User: The target is the YchJ-like middle NTF2-like domain-containing protein from a Gammaproteobacteria bacterium.

Target sequence: MKKQSPCPCNSGDLYASCCEPVLNGKLPRTAEQLMRSRYTAFTQNNEAYLLLSWHRSTRPKALNLADEKKIKWVDLKVLGHDPGETSAIVEFIARYKINGKAGKIHERSRFIKEGDRWFYVDGDQY

Starting minibinder: MKIRKYYTLTIYKEEKGKDYYEKTTYFVDSEEEAEKIYREYGLDPEEVKKELRENESPKGARYAFLYNKNGDLVFIHIEEDEEEVDQ

This is the structural model for those sequences.
């Protein structure tokens, strides 16, 4: 039997019932679900998923995410969101450590829905 | 020790009538093996290679979005990987 672990996105659900299906192709139902899946993808250095879920208007030609330093992601806290039918904003704080030193990303991320698919666009960081 | 190089190829394809992509990951030893897989998805390998060159990172990871013969959206991500092998 396979043990199931908590989802890295800190939703309170098991990985197999939270981000794993989305990372394996299930479409997120909300921008928050997409944002949580992208956080989990970052914890896994899953470049393919990050590019797949990035809106074409802002999608980079290449990612250099984990090239330089090993980041240990600590947790994710969703502060709130402004839901909408075809656009949404999700605000979050993601905490991490690099070489034992703490840091955080505080971002208000913008998302757009085209057809049945949500995409990350960009965000404002604090 | 010895290093074996290979490619990790990740493909997401639209599933008509469903609310998900079909995702498959392949481990291939050569570009030629990857091209055979592209053809199985209904893609022209030359068009795939052109798109991959347009979206290449300094470390050689590449990606492409293409529509196949059936009009399905296919996303392709390929990167070079390595593993240690015994002497």
């Amino acid at each position: 039997m396979k043990k199931q672990s908590p989802c890295p996105c800190n939703s309170g659900d098991l990985y197999a019932s939270c981000c794993e299906p989305v990372l394996n192709g299930k479409l997120p139902r909300t921008a928050e679900q997409l944002m949580r899946s992208r956080y989990t993808a970052f914890t896994q250095n899953n470049e393919a998923y990050l590019l797949l879920s990035w809106h074409r208007s802002t999608r980079p030609k290449a990612l250099n995410l984990a090239d330089e330093k090993k980041i240990k992601w600590v947790d994710l806290k969703v502060l709130g969101h402004d839901p909408g039918e075809t656009s949404a904003i999700v605000e979050f704080i993601a905490r991490y450590k690099i070489n034992g030193k703490a840091g955080k990303i505080h971002e208000r991320s913008r998302f757009i829905k085209e057809g049945d698919r949500w995409f990350y666009v960009d965000g404002d960081q604090y | 020790m010895k290093i074996r190089k290979y490619y990790t190829l990740t493909i997401y394809k639209e599933e008509k009538g469903k609310d998900y992509y079909e995702k498959t990951t392949y481990f291939v030893d050569s570009e030629e093996e990857a091209e055979k897989i592209y053809r199985e998805y209904g893609l022209d390998p030359e068009e795939v290679k052109k798109e991959l060159r347009e979206n290449e990172s300094p470390k050689g990871a590449r990606y492409a979005f293409l529509y196949n013969k059936n009009g399905d959206l296919v996303f392709i991500h390929i990167e070079e990987d390595e593993e240690e092998v015994d002497q």

Expert: All structures and binding effects discussed here are inferred by computation, not measured.

User: Is the binder mutation Asp81Lys predicted to damage binding?

Expert: It is; predicted binding suffers badly. Neither side chain at this strand position makes steady contact with the target, so the cause is unclear. The charge reversal may act indirectly, since binder Tyr12 loses its hydrogen bond to the target Leu23 backbone and binder Tyr21 loses one to target Arg117, though other contacts form. The starting design remains the reference.

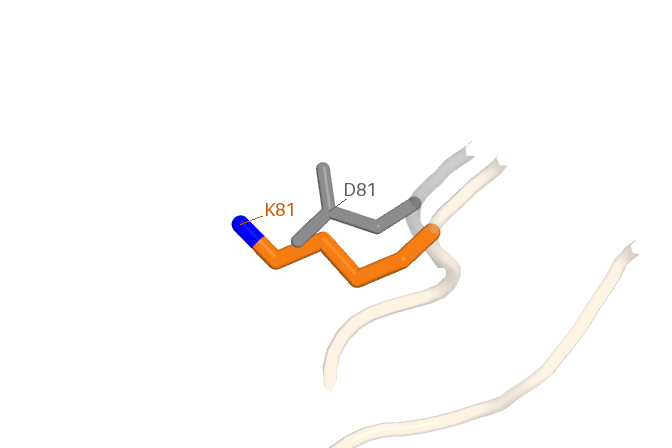
Asp81Lys, with no target residue near enough to draw; close-ups show old side chains in gray, new ones in orange and target residues in blue. Only one of the repeated predictions is pictured each time, with dashes for its possible hydrogen bonds; the text counts only contacts that most of the models share.

User: Does Val48Ala give better predicted affinity than the reference?

Expert: Yes, better predicted affinity, and this variant becomes the reference. Binder position 48 lies in the second helix and has no steady target contact as either valine or alanine. Alanine generally suits helices better than branched valine, so the benefit may come through the binder's own fold.

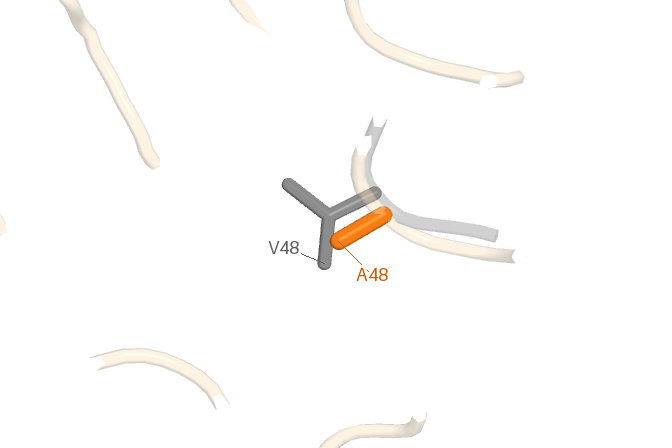
Val48Ala, with no target residue close enough to appear.

User: Is modelled binding preserved, improved or reduced following Lys23Gln + Lys59Glu?

Expert: Greatly reduced in the model, so neither is kept. On the binder's second strand, Lys23 packs against target Asn24 and hydrogen-bonds to it, whereas glutamine only grazes it. In a binder loop, Lys59 forms a salt bridge with target Asp67, which glutamate cannot do. Either loss could contribute.

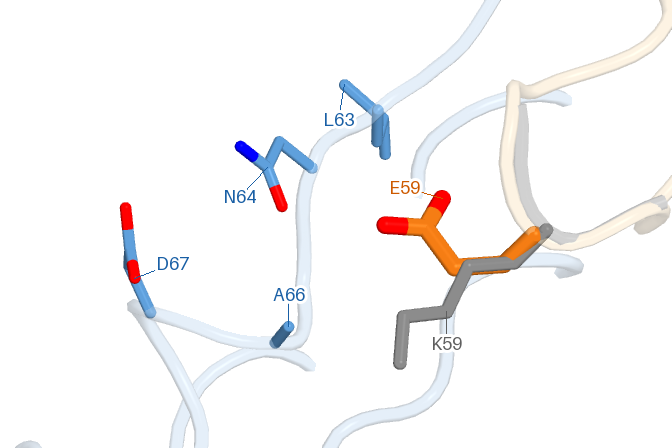
Lys59Glu beside target Asn64, Ala66 and Asp67.

User: Is the predicted effect of Glu54Asp + Phe65Arg on affinity positive, negative or null?

Expert: Negative, by prediction, and the reference stands. Binder Phe65, on the third strand, rests against target Leu52 and Arg59. Arginine gives up that packing and brings positive charge near target Arg56 and Arg59, which probably repel it. The change at helical binder position 54 also loses a backbone hydrogen bond to target Lys61.

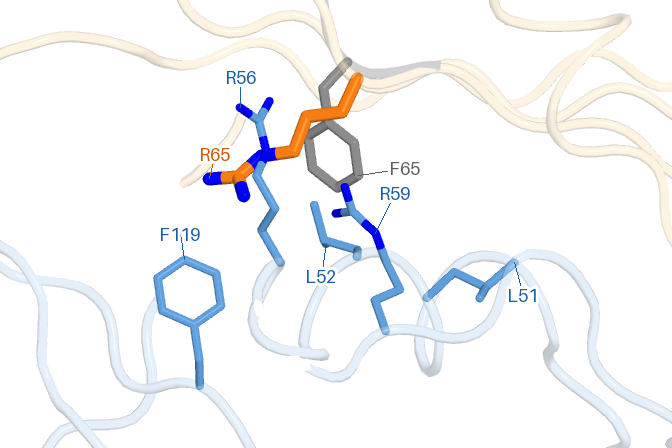
Phe65Arg near target Leu52, Arg56 and Arg59.

User: Is the Glu56Leu + Tyr63Glu variant expected to bind more poorly than the reference?

Expert: Yes, it is expected to be far poorer and is dropped. The model cannot place it on the target with confidence, so its new contacts are unknown. Binder loop residue Glu56 only brushes target Lys61. Binder Tyr63, on the third strand, lies against target Leu51, Arg59 and Lys61 and hydrogen-bonds to the Pro60 backbone. Losing that ring seems the likelier cause, despite glutamate's charge complementing the basic residues.

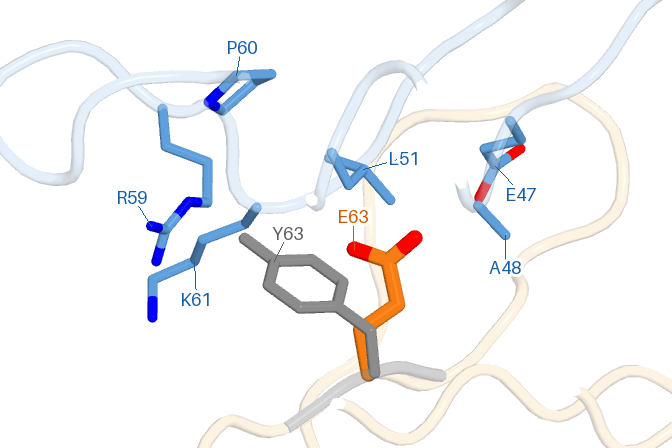
Tyr63Glu laid onto the earlier design's pose, near target Leu51, Arg59, Pro60 and Lys61.

User: Assess whether Ser57Asn + His77Tyr damages predicted binding.

Expert: It doesn't; predicted binding improves, and both mutations enter the reference. Binder Ser57, in a loop, hardly reaches target Ala62. Asparagine packs against it and hydrogen-bonds to target Glu47 and the Leu63 backbone. On the binder's fourth strand, Tyr77 lacks histidine's hydrogen bond to target Glu47, but its larger ring extends the packing on Glu47 and Ala48 to Leu51. Both changes plausibly help, though their shares cannot be separated.

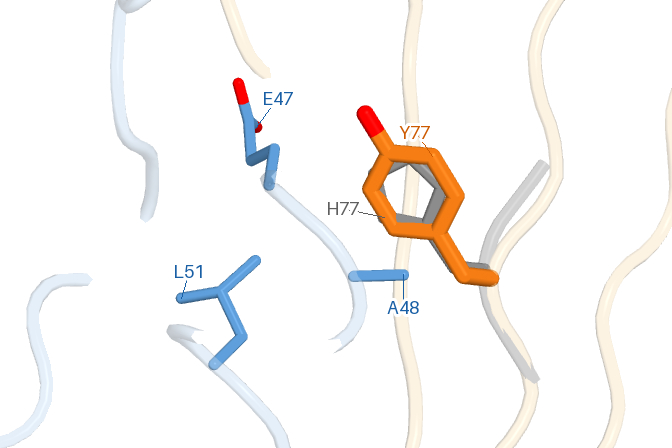
His77Tyr against target Glu47, Ala48 and Leu51.

User: Does Tyr21Lys + Phe75Leu improve on the reference's computed affinity?

Expert: No, computed affinity is far poorer, with no reliable bound arrangement, and the pair is discarded. Binder Tyr21 reaches from a loop to target Gly25, Leu27, Leu52 and Arg117. Binder Phe75, on the fourth strand, covers target Ala48, Leu51 and Leu52. Removing both rings probably uncovers much of this nonpolar surface, and lysine could also be repelled by target Arg117.

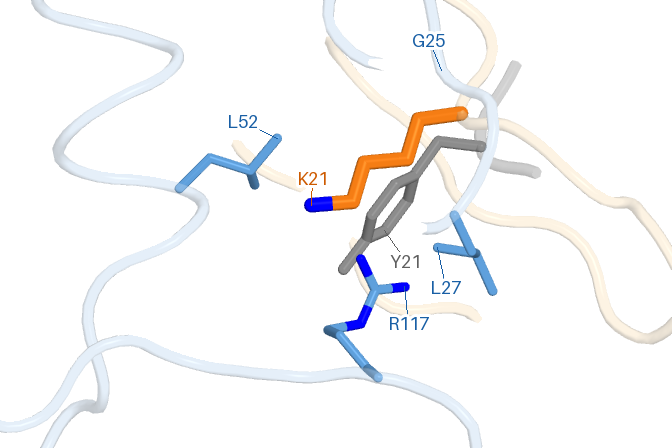
Tyr21Lys among target Gly25, Leu27, Leu52 and Arg117.

User: Following Asn55Asp, is predicted binding preserved, improved or reduced?

Expert: Predicted binding is reduced, so the binder keeps Asn55. Either loop residue only skims target Lys61, and the added negative charge gains no salt bridge. Nearby, binder Asn57 switches its hydrogen bond from target Glu47 to Asn64, suggesting a less favorable loop arrangement.

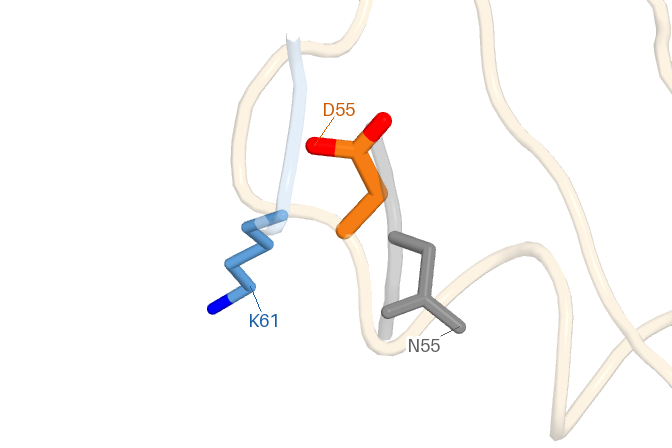
Asn55Asp next to target Lys61.

User: Does Glu14Asp + Asp19Phe have a positive, negative or null effect on modelled affinity?

Expert: A strongly negative modelled effect, leaving the reference unchanged. Binder Glu14, on the first strand, now only grazes target Arg117, and the shorter aspartate has no steady contact. Binder loop residue Asp19 shares a backbone hydrogen bond with target Leu27, which phenylalanine loses while gaining little contact. Binder Tyr12 also lets go of target Leu23 and Gly25, so this whole edge may be shifting.

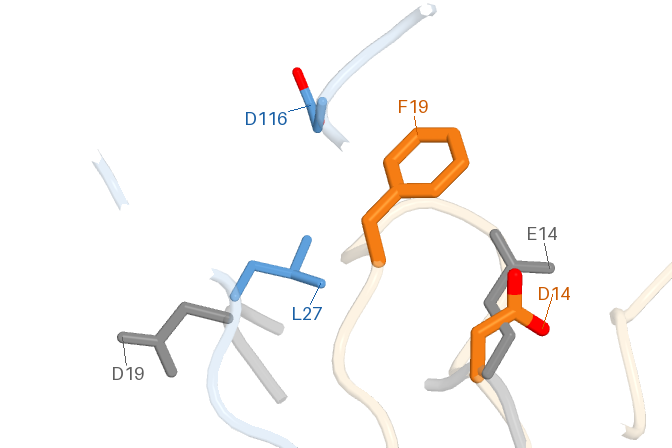
Asp19Phe and Glu14Asp near target Leu27 and Asp116, with the old binder laid onto the new pose.

User: Is the Glu14Lys + Tyr63Phe variant predicted to be a poorer binder than the reference?

Expert: No, it is predicted to be about equivalent, and the reference stays. Binder Lys14 forms a salt bridge with target Asp116 and packs against Arg117. Binder Phe63 retains the packing on target Leu51, Arg59 and Lys61 but has no hydroxyl to bond with the Pro60 backbone. Binder Asp19's backbone bond is lost too. The ring at 63 may matter more than its hydroxyl, although gains and losses could be cancelling.

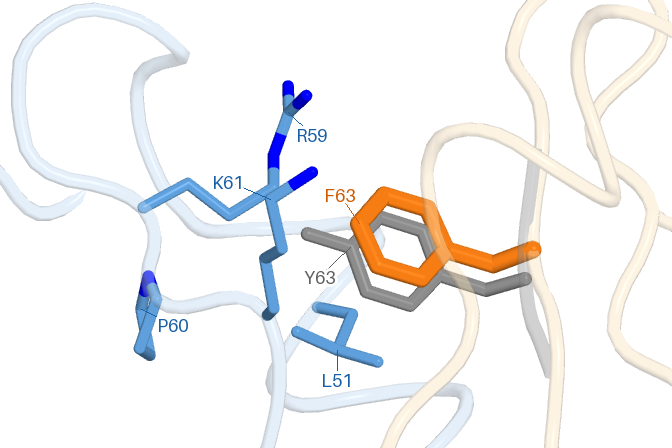
Tyr63Phe against target Leu51, Arg59, Pro60 and Lys61.

User: Assess whether Lys23Thr + Asn57Arg is expected to harm binding.

Expert: It is; expected binding suffers greatly, and neither is adopted. Binder Thr23 no longer holds target Asn24. Binder Arg57 lies against target Gln44, abandoning asparagine's bonds to Glu47 and the Leu63 backbone, perhaps because it is too long for that spot. Binder Tyr63 also loses contact with target Pro60 and Lys61.

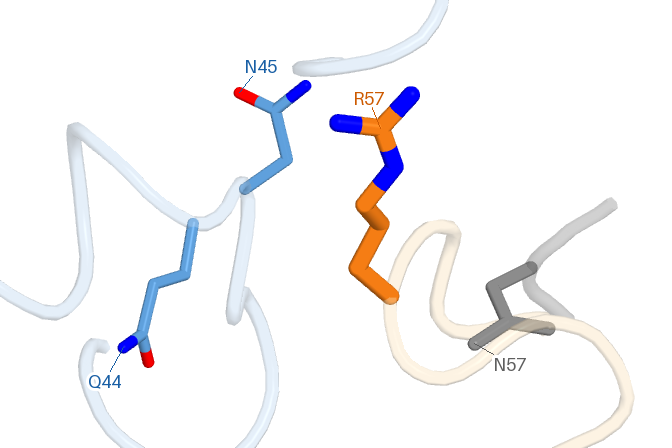
Asn57Arg near target Gln44 and Asn45, with the old binder laid onto the new pose.

User: Does Lys59Met + Phe75Tyr give better predicted affinity than the reference?

Expert: No, much poorer predicted affinity, so the pair is set aside. Binder Lys59 has no steady target contact in this reference, nor does methionine. Binder Tyr75 hydrogen-bonds to the target Ala48 backbone but loses the packing on Leu51, while binder Tyr12 slips off target Leu23 and Gly25. Accommodating a hydroxyl on this nonpolar patch may displace the binder, though methionine's role is not isolated.

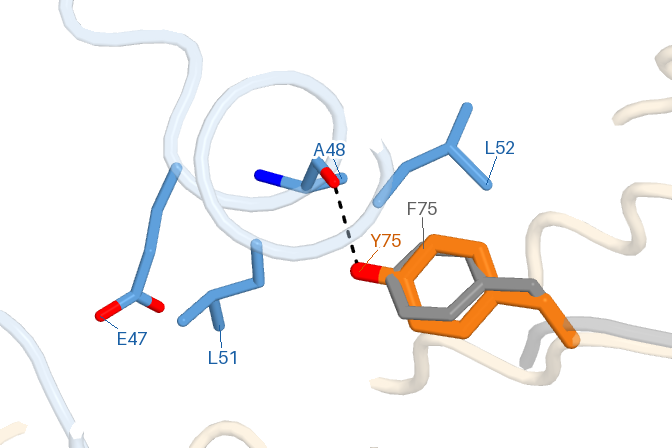
Phe75Tyr beside target Ala48, Leu51 and Leu52.

User: Is computed binding preserved, improved or reduced with Tyr21His + Tyr77Asn?

Expert: Computed binding is sharply reduced, and both tyrosines stay. The model finds no trustworthy placement for this variant. Smaller, more polar side chains probably cannot replace binder Tyr21's coverage of target Leu27 and Leu52, or binder Tyr77's coverage of target Ala48 and Leu51.

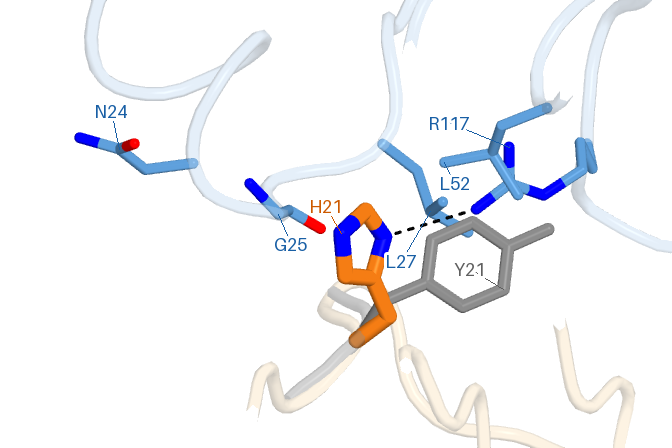
Tyr21His near target Gly25, Leu27, Leu52 and Arg117.

User: Is the expected effect of Glu14Gln + Asn57Thr on affinity positive, negative or null?

Expert: The expected effect is negative, and the reference holds. Binder Gln14 gains a hydrogen bond to target Asp116. Binder Thr57 still bonds to target Glu47 but loses asparagine's contacts with Ala62 and the Leu63 backbone, so bridging both sites may be what counts. Binder Tyr21 and Tyr63 also lose packing on target Arg117 and Lys61, respectively.

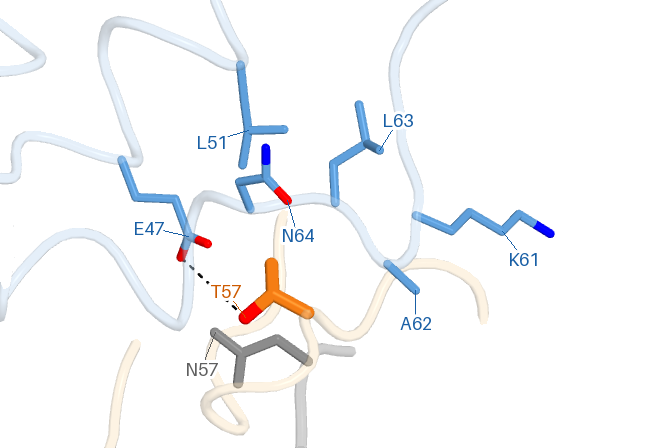
Asn57Thr among target Glu47, Ala62 and Leu63.

User: Is the Asp19Asn + Glu56Phe variant a poorer binder than the reference in the model?

Expert: Yes, it is modelled as poorer and is not kept. Binder Asn19 preserves the backbone bond to target Leu27, and binder Phe56, like the glutamate, makes only glancing contact with target Ala62. The contacts do not explain the decline.

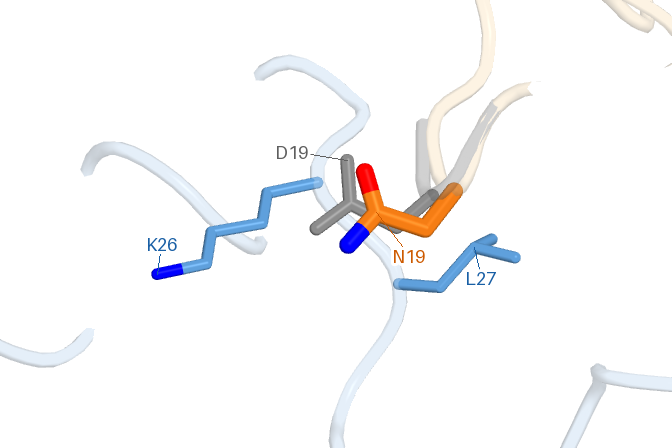
Asp19Asn beside target Lys26 and Leu27.

User: Assess whether Glu14Leu + Pro58Glu damages predicted binding.

Expert: It doesn't; predicted binding improves, making this the new reference. Binder Leu14 packs against target Arg117, whose long side chain offers nonpolar surface. In the binder loop, Glu58 keeps proline's packing on target Asn64 and adds a backbone hydrogen bond to it, plausibly because glutamate has the backbone NH that proline lacks. The pair comes out ahead despite placing Glu58 near the similarly charged target Asp67 and losing binder Asp19's bond to target Leu27.

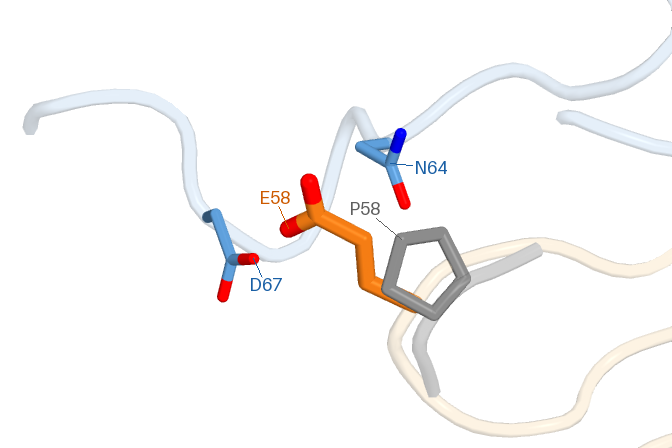
Pro58Glu near target Asn64 and Asp67.

User: Which design is best overall?

Expert: This last variant, carrying Glu14Leu + Val48Ala + Ser57Asn + Pro58Glu + His77Tyr. It is predicted to bind far better than the starting design, with a confidently modelled interface.

Final sequence: MKIRKYYTLTIYKLEKGKDYYEKTTYFVDSEEEAEKIYREYGLDPEEAKKELRENENEKGARYAFLYNKNGDLVFIYIEEDEEEVDQ

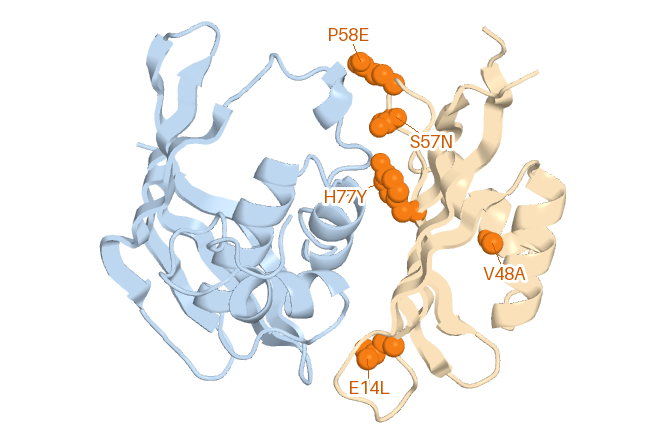
The final complex, with the target in pale blue, the binder in pale orange and side chains that differ from the start as orange spheres.

User: What does this target want from a binder?

Expert: The predictions favor aromatic coverage of target Ala48, Leu51 and Leu52 and their surroundings, supplied by binder Tyr12, Tyr21, Tyr63, Phe65, Phe75 and Tyr77. Around that core, they favor binder Lys23 against target Asn24, binder Asn57 bridging target Glu47 and Leu63, a backbone at binder position 58 that can bond to target Asn64, and binder Leu14 against target Arg117. Away from the interface, they prefer alanine to valine at binder position 48.

They disfavor variants that trade the rings for smaller or charged side chains, add a hydroxyl at binder position 75, or put positive charge near target Arg56 and Arg59. Most of this evidence comes from paired mutations, so individual contributions remain inferences. Even positions with little or no contact need care, since binder Asn55Asp and Asp81Lys each lower predicted binding on their own.